Researcher: The target is BBRPI, from Eubacteriales: MNNDNRGTISQQGNIMRIDNALVEEVSAPNRATGYLLVSYAVLKPKGMTSIQLLRLNIGRNTVILNSFGLSMCLCDIRKGMWIDSLFSPIMTRSIPPQSSAFLIVARRELKSSVSVTTDRIAMVDVNNNFLYTGNPNNINSQIRFALSNSTTISDRNGNPVSLRSLRPGQMVRVTHANFQTASIPPQTTAFHVQLL

The starting binder is an antibody Fv, numbered sequentially along each chain: VH: QVQLVESGAEVKKPGSSVKVSCKASGGIFKYYDYSWVRQAPGRGLEWMGRFSLQFGTTNYAQNFPGRVTITADKSTSTVYMELRSLTSDDTAVYYCARSQDTGAFHVWGQGTMVTVSS VL: AIRMTQSPSTLSASVGDRVTITCRASQTIDTKLAWYQQKPGKAPKLLIYDATKVLSGVPSRFSGSGSGTEFTLTISSLQPDDFATYYCQQGYDEDELTFGQGTRLEIK

In silico complex, binder last:
């Protein structure tokens, strides 16, 4: 699809939320305060989508995180980045409206199709390039990971290793697609396997 | 802090055309609609048409079919209105104005006087 | 096209008066109505959008009400700066935006 996957604004109790807003402008006169001008989607009748602007004011109590959940400087956010935000339902009567941000999560790409699973290896199928995690005696606890020629595997020292070096019972952290098949066990694509 | 700055006053002969520019500064140019609204001396406001930057579309008032062309240049953040086949009834101040989905014009240019006389 | 009719066309009032200007649409426009103030030689200035939403920076003495076909602009206590012409405008028909004919508010 194209880059028009901007999210809509929703309300969760007394807090407004947006996922996948696009950063259009950044004002960061210092590391902790300023604003982000972001664009988001508004659904119109007849299936049309209108793009609207929102100014998110950043105060000293605004939490700014990267996609890994680590603290990030406002000064590192740039036009073209994607954010998720929690913000105040109190908005100015200006165009664009302004609100105070409580949380910003910034990333370079749309909210990830990537998930992380940490579990023990249940089985390794070298011939078909599958890695199974979960309880070896309970197929319903398992996930089957398909490895591609782009999948990387690292030992606990960060050195590259092959699938055949992995053994049942080892603890792994698998970075993988956030979709899964309807099969039993569910299947998804592994991007990186990290021995723990 | 957005400003719309229009081109200078024009004196035109009947039958000719006029092209007025409107440069946006101090903010985001895209995602807005830019309209042209005119006002003859001592008269009310008349909407002429709109260019929607986010949709790349134009709409023209029924009273101007075939006479008005509205264009935009994203590289210079400028919107243009050309009015053809001028008559003395086209003597007016021509405003550019910015709106969003509300249909309300929250930013206006200073106006361009166009005088059509023989 | 949706016709917008303002009344009165001219209104004389004194500083301190409560002033009401009405705007009637020829068909429903829901709440898609804006109010503008214009002084001689100046561009219009947006006061109110979506019928009732007073734009930031507009004095609190200005308010708007109405929905459907009938709308009002109220100035609760007229000030010298408020003598101007006022226009309503519908944004419901995005293909043919129309303005009311204007109401000239004069000092008495």
């Amino acid at each position: 699809m194209n880059n028009d996957n901007r999210g809509t604004i929703s309300q969760q109790g007394n807090i407004m939320r947006i996922d996948n807003a696009l950063v259009e402008e950044v004002s960061a006169p210092n590391r902790a305060t300023g604003y982000l001008l972001v664009s988001y989607a508004v659904l119109k009748p007849k299936g049309m989508t209108s793009i609207q602007l929102l100014r998110l004011n950043i105060g000293r109590n605004t939490v700014i995180l990267n996609s890994f959940g680590l603290s990030m400087c406002l000064c590192d956010i740039r036009k073209g980045m994607w954010i998720d935000s929690l913000f105040s339902p109190i908005m100015t009567r200006s165009i664009p409206p302004q609100s105070s941000a409580f949380l910003i999560v910034a990333r370079r790409e749309l909210k990830s199709s990537v998930s992380v699973t940490t579990d023990r290896i249940a089985m390794v199928d070298v011939n078909n390039n599958f890695l199974y995690t979960g309880n070896p005696n309970n197929i319903n606890s398992q996930i089957r990971f398909a490895l591609s020629n782009s999948t990387t595997i690292s030992d606990r020292n960060g050195n590259p290793v092959s699938l055949r070096s992995l053994r049942p019972g080892q603890m792994v952290r698998v970075t993988h697609a956030n979709f899964q098949t309807a099969s039993i066990p569910p299947q998804t694509t592994a991007f990186h396997v990290q021995l723990l | 802090q957005v400003q719309l700055v229009e081109s200078g006053a024009e004196v035109k002969k009947p039958g000719s055309s006029v092209k007025v520019s409107c440069k946006a500064s101090g903010g985001i140019f895209k995602y807005y609609d830019y309209s042209w609204v005119r006002q003859a001396p001592g008269r009310g406001l008349e909407w002429m048409g709109r260019f929607s930057l986010q949709f790349g579309t134009t709409n023209y008032a029924q009273n101007f079919p075939g006479r008005v062309t509205i264009t935009a240049d994203k590289s210079t953040s400028t919107v243009y209105m050309e009015l053809r086949s001028l008559t003395s009834d086209d003597t007016a101040v021509y405003y550019c104005a910015r709106s969003q989905d509300t249909g309300a014009f929250h930013v206006w240019g200073q106006g361009t006087m166009v005088t059509v006389s023989s | 096209a949706i016709r917008m009719t303002q009344s009165p066309s001219t209104l004389s009032a004194s500083v301190g008066d409560r002033v009401t200007i009405t705007c009637r649409a020829s068909q429903t426009i829901d709440t898609k109505l804006a109010w503008y103030q214009q002084k001689p030689g100046k561009a219009p200035k947006l006061l109110i959008y979506d019928a009732t939403k007073v734009l930031s920076g507009v004095p609190s003495r200005f308010s708007g009400s109405g929905s459907g076909t009938e709308f009002t602009l109220t100035i609760s206590s007229l000030q010298p700066d408020d003598f101007a012409t006022y226009y309503c405008q519908q944004g419901y028909d995005e293909d043919e935006l129309t303005f009311g004919q204007g109401t000239r508010l004069e000092i008495k």

How does it sit?

Modeller: Structures and outcomes here are all computed, not measured, so real binding may differ. Heavy CDR-H1 lies against the target's strands, with Y31 hydrogen-bonding to target R6 and E24, and I28, Y31 and Y32 touching target L53. Heavy Q54, F55 and D101 line target residues M48 to Q52. Light CDR-L2 and heavy H106 meet the target loop carrying R93 and I95, while light E94 forms a salt bridge with target K44.

Researcher: Do light T52Q and E94W reduce affinity?

Modeller: Yes, predicted affinity falls. Light 52 only grazes target R93 either way, but W94 loses the K44 salt bridge and finds no steady partner. The missing charge is the likelier cause, though the mutations come together.

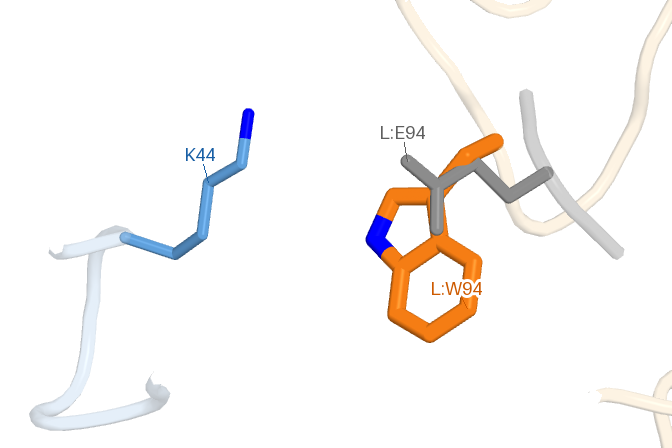
Light E94W near target K44, with the old side chain gray, the new one orange and target residues blue. Throughout, dashed lines are the polar contacts of just the one model drawn; the text goes by what most predictions agree on, which may be fewer bonds.

Researcher: Does heavy Q54L with light Y49N, L55Q and E94Y enhance affinity over the parent?

Modeller: No, it is predicted to be greatly diminished. No reliable binding arrangement emerges, so new contacts cannot be read. Leucine's side chain cannot make heavy Q54's hydrogen bond to the target I51 backbone, and tyrosine lacks light E94's charge, but no single mutation can be blamed.

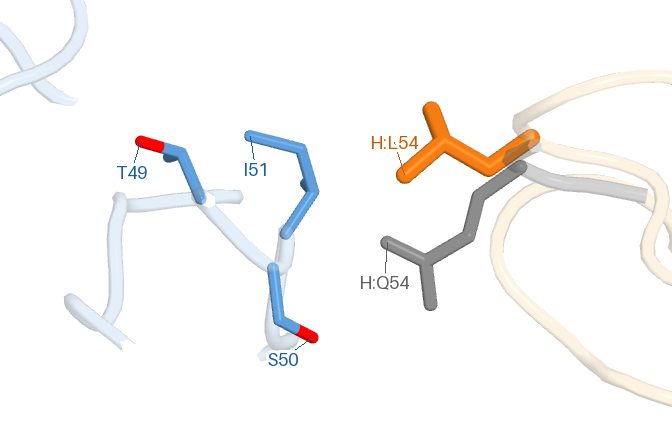
Heavy Q54L, laid onto the parent's pose, with target T49, S50 and I51.

Researcher: Evaluate heavy Y31I and Y32F with light K53S and S56E.

Modeller: Modelled affinity decreases. Heavy I31 still touches target I51 and L53 but cannot hydrogen-bond to R6 and E24, a plausible cost. Heavy F32 keeps target L53. Light S53 loses most contact with target R93, while light E56 retains the backbone bond to it.

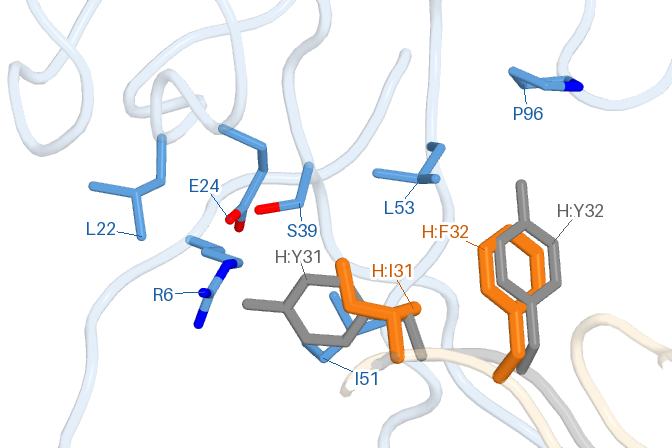
Heavy Y31I and Y32F with target R6, E24, I51, L53 and their neighbours.

Researcher: True or false: heavy Y32W would outperform the parent.

Modeller: True, it is predicted to bind better, and it becomes the parent. Tyrosine reaches only target L53, whereas tryptophan also covers I95 and P96. Its larger ring seems to span a hydrophobic patch between strand and loop.

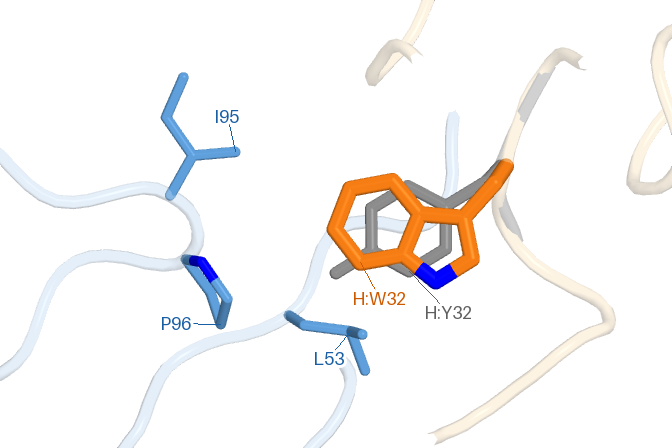
Heavy Y32W with target L53, I95 and P96.

Researcher: Do heavy F55R and T58A reduce affinity?

Modeller: No, they raise predicted affinity, and both are kept. The contacts hardly explain it: R55 gives up phenylalanine's packing against target M48 and S50 and sits near the like-charged K44, while heavy 58 has no steady contact either way. Heavy Y31 and Q54 do gain packing against target R6 and I51, respectively.

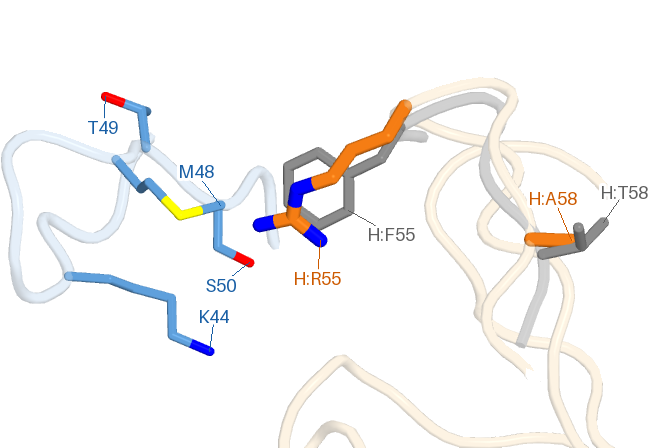
Heavy F55R and T58A with target K44, M48, T49 and S50.

Researcher: Does heavy F105M enhance affinity?

Modeller: No, predicted affinity is comparable, and the parent stays. Neither side chain steadily touches the target, and small contact losses at heavy Y31 and Q100 carry no evident cost.

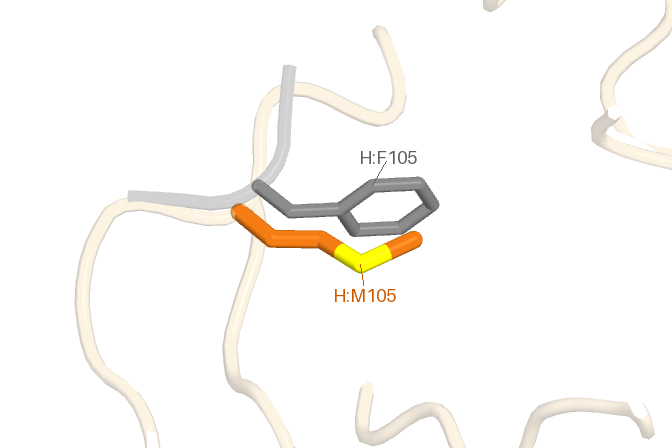
Heavy F105M, with no target residue close enough to draw.

Researcher: Evaluate the reversion heavy W32Y.

Modeller: Expected affinity decreases. Tyrosine holds target L53 but lets go of I95 and P96, which supports the value of tryptophan's reach.

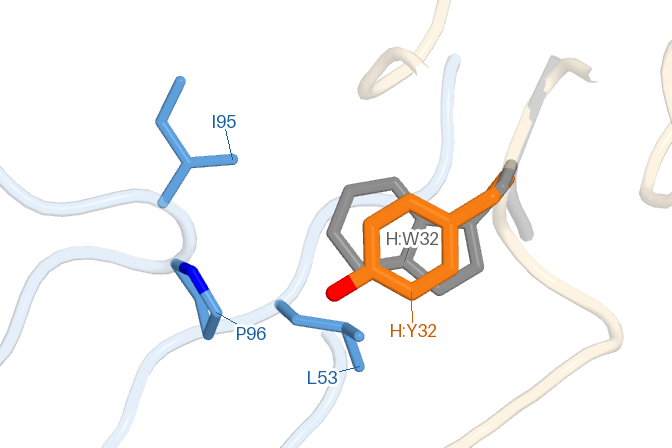
Heavy W32Y with target L53, I95 and P96.

Researcher: True or false: heavy R98L would outperform the parent.

Modeller: False, it is predicted to underperform badly. R98 has no steady target contact, and leucine only brushes target I95. However, heavy W32 loses target P96 and heavy Y31 loses packing against R6. This arginine at the base of CDR-H3 may hold the binding loops in shape.

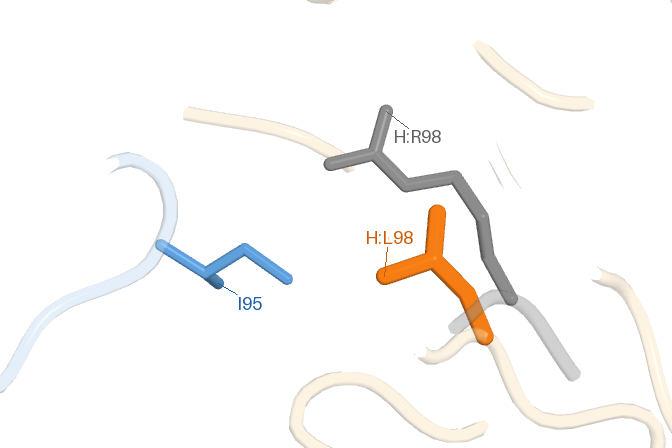
Heavy R98L with target I95.

Researcher: Do heavy W32Y and light V54L together reduce affinity?

Modeller: Yes, the prediction is weaker binding. Light L54 gains a backbone hydrogen bond to target R93, but light K53 loses its packing there. Heavy Y32 again misses target I95 and P96, and V54L does not make up for the reversion.

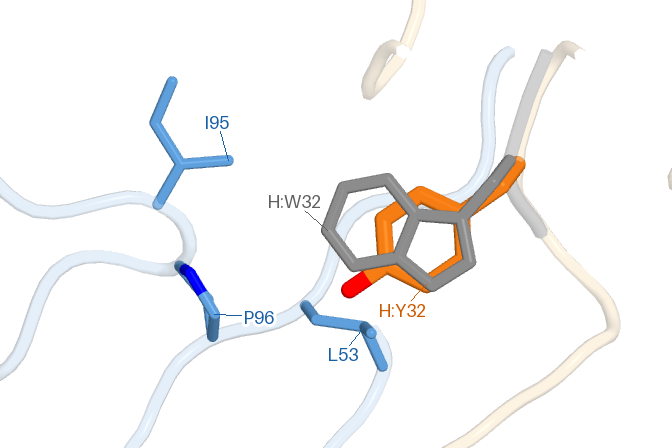
Heavy W32Y with target L53, I95 and P96.

Researcher: Does light Y49K enhance affinity?

Modeller: No, computed affinity is comparable, so Y49 stays. This framework position trades glancing contact with target R93 and S94 for glancing contact with I95. A new hydrogen bond from light S56 to the target S94 backbone brings no clear benefit.

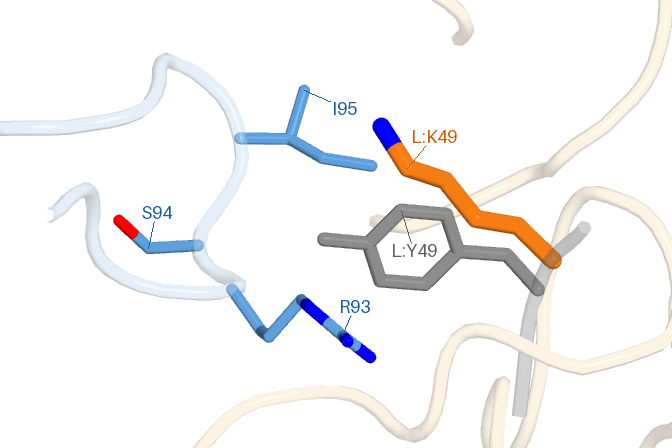
Light Y49K with target R93, S94 and I95.

Researcher: Evaluate light E94I.

Modeller: Predicted affinity decreases. Isoleucine loses the salt bridge to target K44 and makes no steady contact in return. As a lone mutation, it is better evidence that this position benefits from a negative charge.

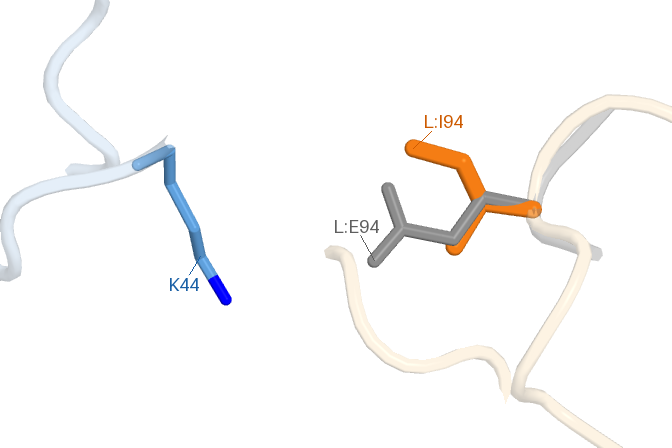
Light E94I with target K44.

Researcher: True or false: heavy D101E with light K32D, V54A and S56A would outperform the parent.

Modeller: True, it is expected to bind better, and all four enter the parent. Heavy E101 keeps the aspartate's current salt bridge to target K44 and hydrogen bond to S50, but loses the bond to Q52. Light A56 keeps the backbone bond to target R93 and nestles against R93 and S94. Light 32 and 54 have little or no contact, and heavy K30 gains a salt bridge to target E24. The credit cannot be divided.

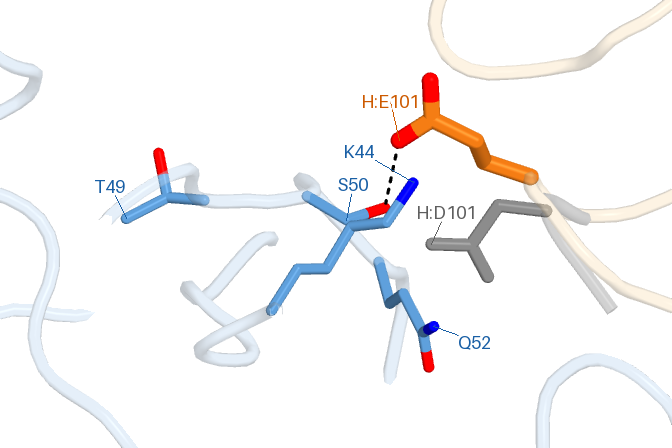
Heavy D101E with target K44, T49, S50 and Q52.

Researcher: Do heavy F105M and light A54V reduce affinity?

Modeller: No, they leave predicted affinity about as it is, and neither is kept. Heavy 105 stays off the target, and light 54 just skims target R93 with either side chain. V54A therefore probably contributes little to the previous round's gain.

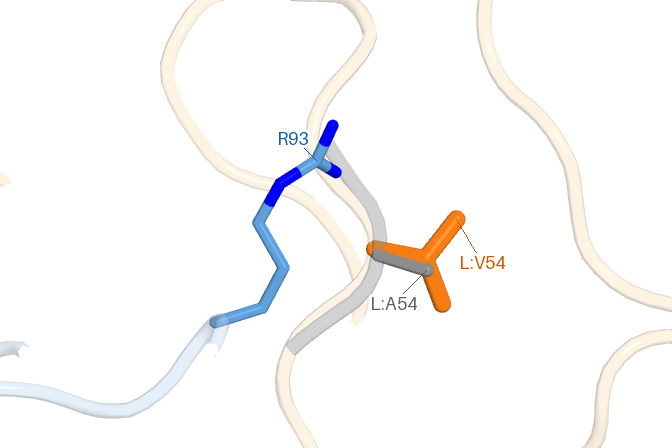
Light A54V with target R93.

Researcher: Do heavy W32Y and R55Y with light A54V and A56S enhance affinity?

Modeller: No, modelled affinity is sharply diminished. Heavy Y55 keeps the arginine's hydrogen bond to the target T49 backbone and touches M48. But heavy Y32 loses target I95 and P96, light S56 swaps loop packing for a hydrogen bond, and the bridge from heavy K30 to target E24 disappears. W32Y is unfavorable alone, and the other mutations may add to that.

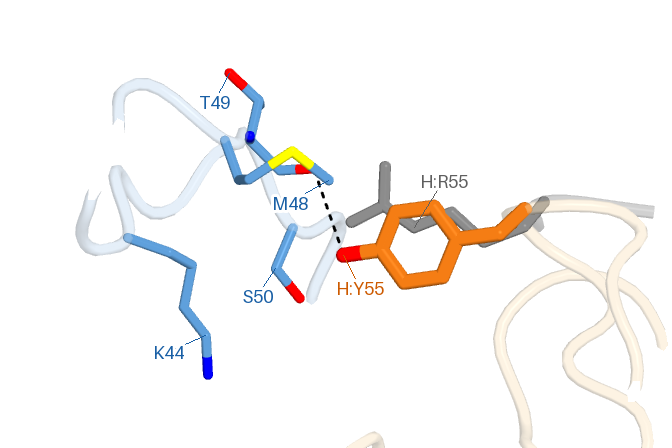
Heavy R55Y with target K44, M48, T49 and S50.

Researcher: Evaluate heavy Y31M and E101Q with light A54T and L55I.

Modeller: Predicted affinity decreases steeply. Heavy M31 touches target I51 and L53 but loses the hydrogen bonds to R6 and E24. Neutral heavy Q101 still bonds to target S50 but forfeits the K44 salt bridge. The light mutations preserve their own contacts, so the polar losses are the likelier causes.

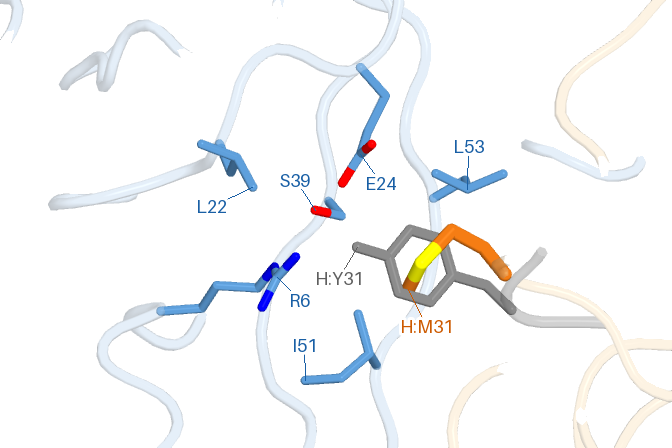
Heavy Y31M with target R6, E24, S39, I51 and their neighbours.

Researcher: True or false: heavy Y31E would outperform the parent.

Modeller: False, it is predicted to fall far short. Glutamate makes a salt bridge with target R6 but sits near the like-charged E24 and loses the packing against S39 and I51. Tyrosine probably suits this site because it can hydrogen-bond to both charges while its ring covers the strands.

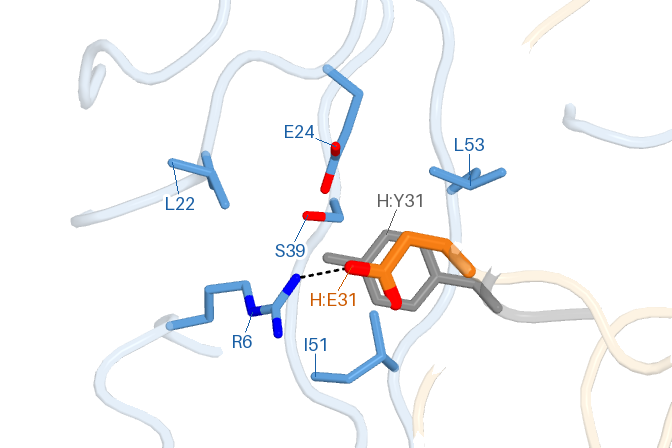
Heavy Y31E with target R6, E24, S39, I51 and their neighbours.

Researcher: Which design is best overall?

Modeller: The one carrying heavy Y32W, F55R, T58A and D101E with light K32D, V54A and S56A. It is predicted to bind far better than the start, with a confidently modelled interface: VH: QVQLVESGAEVKKPGSSVKVSCKASGGIFKYWDYSWVRQAPGRGLEWMGRFSLQRGTANYAQNFPGRVTITADKSTSTVYMELRSLTSDDTAVYYCARSQETGAFHVWGQGTMVTVSS VL: AIRMTQSPSTLSASVGDRVTITCRASQTIDTDLAWYQQKPGKAPKLLIYDATKALAGVPSRFSGSGSGTEFTLTISSLQPDDFATYYCQQGYDEDELTFGQGTRLEIK

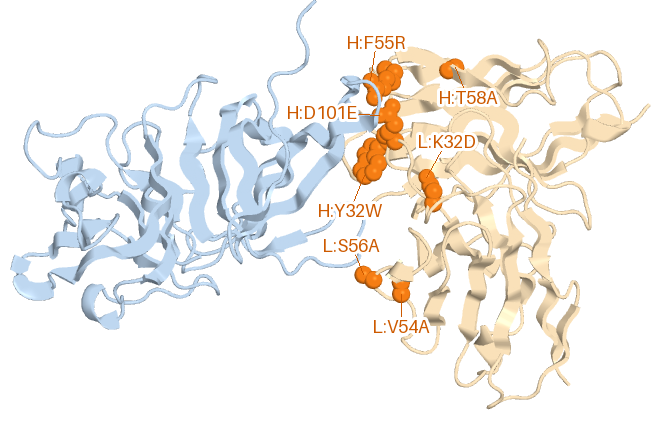
The whole final complex, with the target pale blue, the binder pale orange and side chains that differ from the start as orange spheres.

Researcher: What does this target want from a binder?

Modeller: The predictions favor tyrosine at heavy 31, between target R6 and E24, and tryptophan at heavy 32, across target L53, I95 and P96. They favor an acid at light 94 facing target K44, and probably another at heavy 101. Heavy R98 appears to be needed as indirect support.

With less certainty, they favor heavy K30 beside target E24, heavy Q54 and R55 bonding to the backbone of target I51 and T49, and a small light 56 against the R93 loop. Heavy 105 and light 49 and 54 show some tolerance for change.

They argue against shrinking heavy W32, putting an acid or a nonaromatic hydrophobe at heavy 31, replacing heavy R98 with leucine, or removing the negative charges around target K44.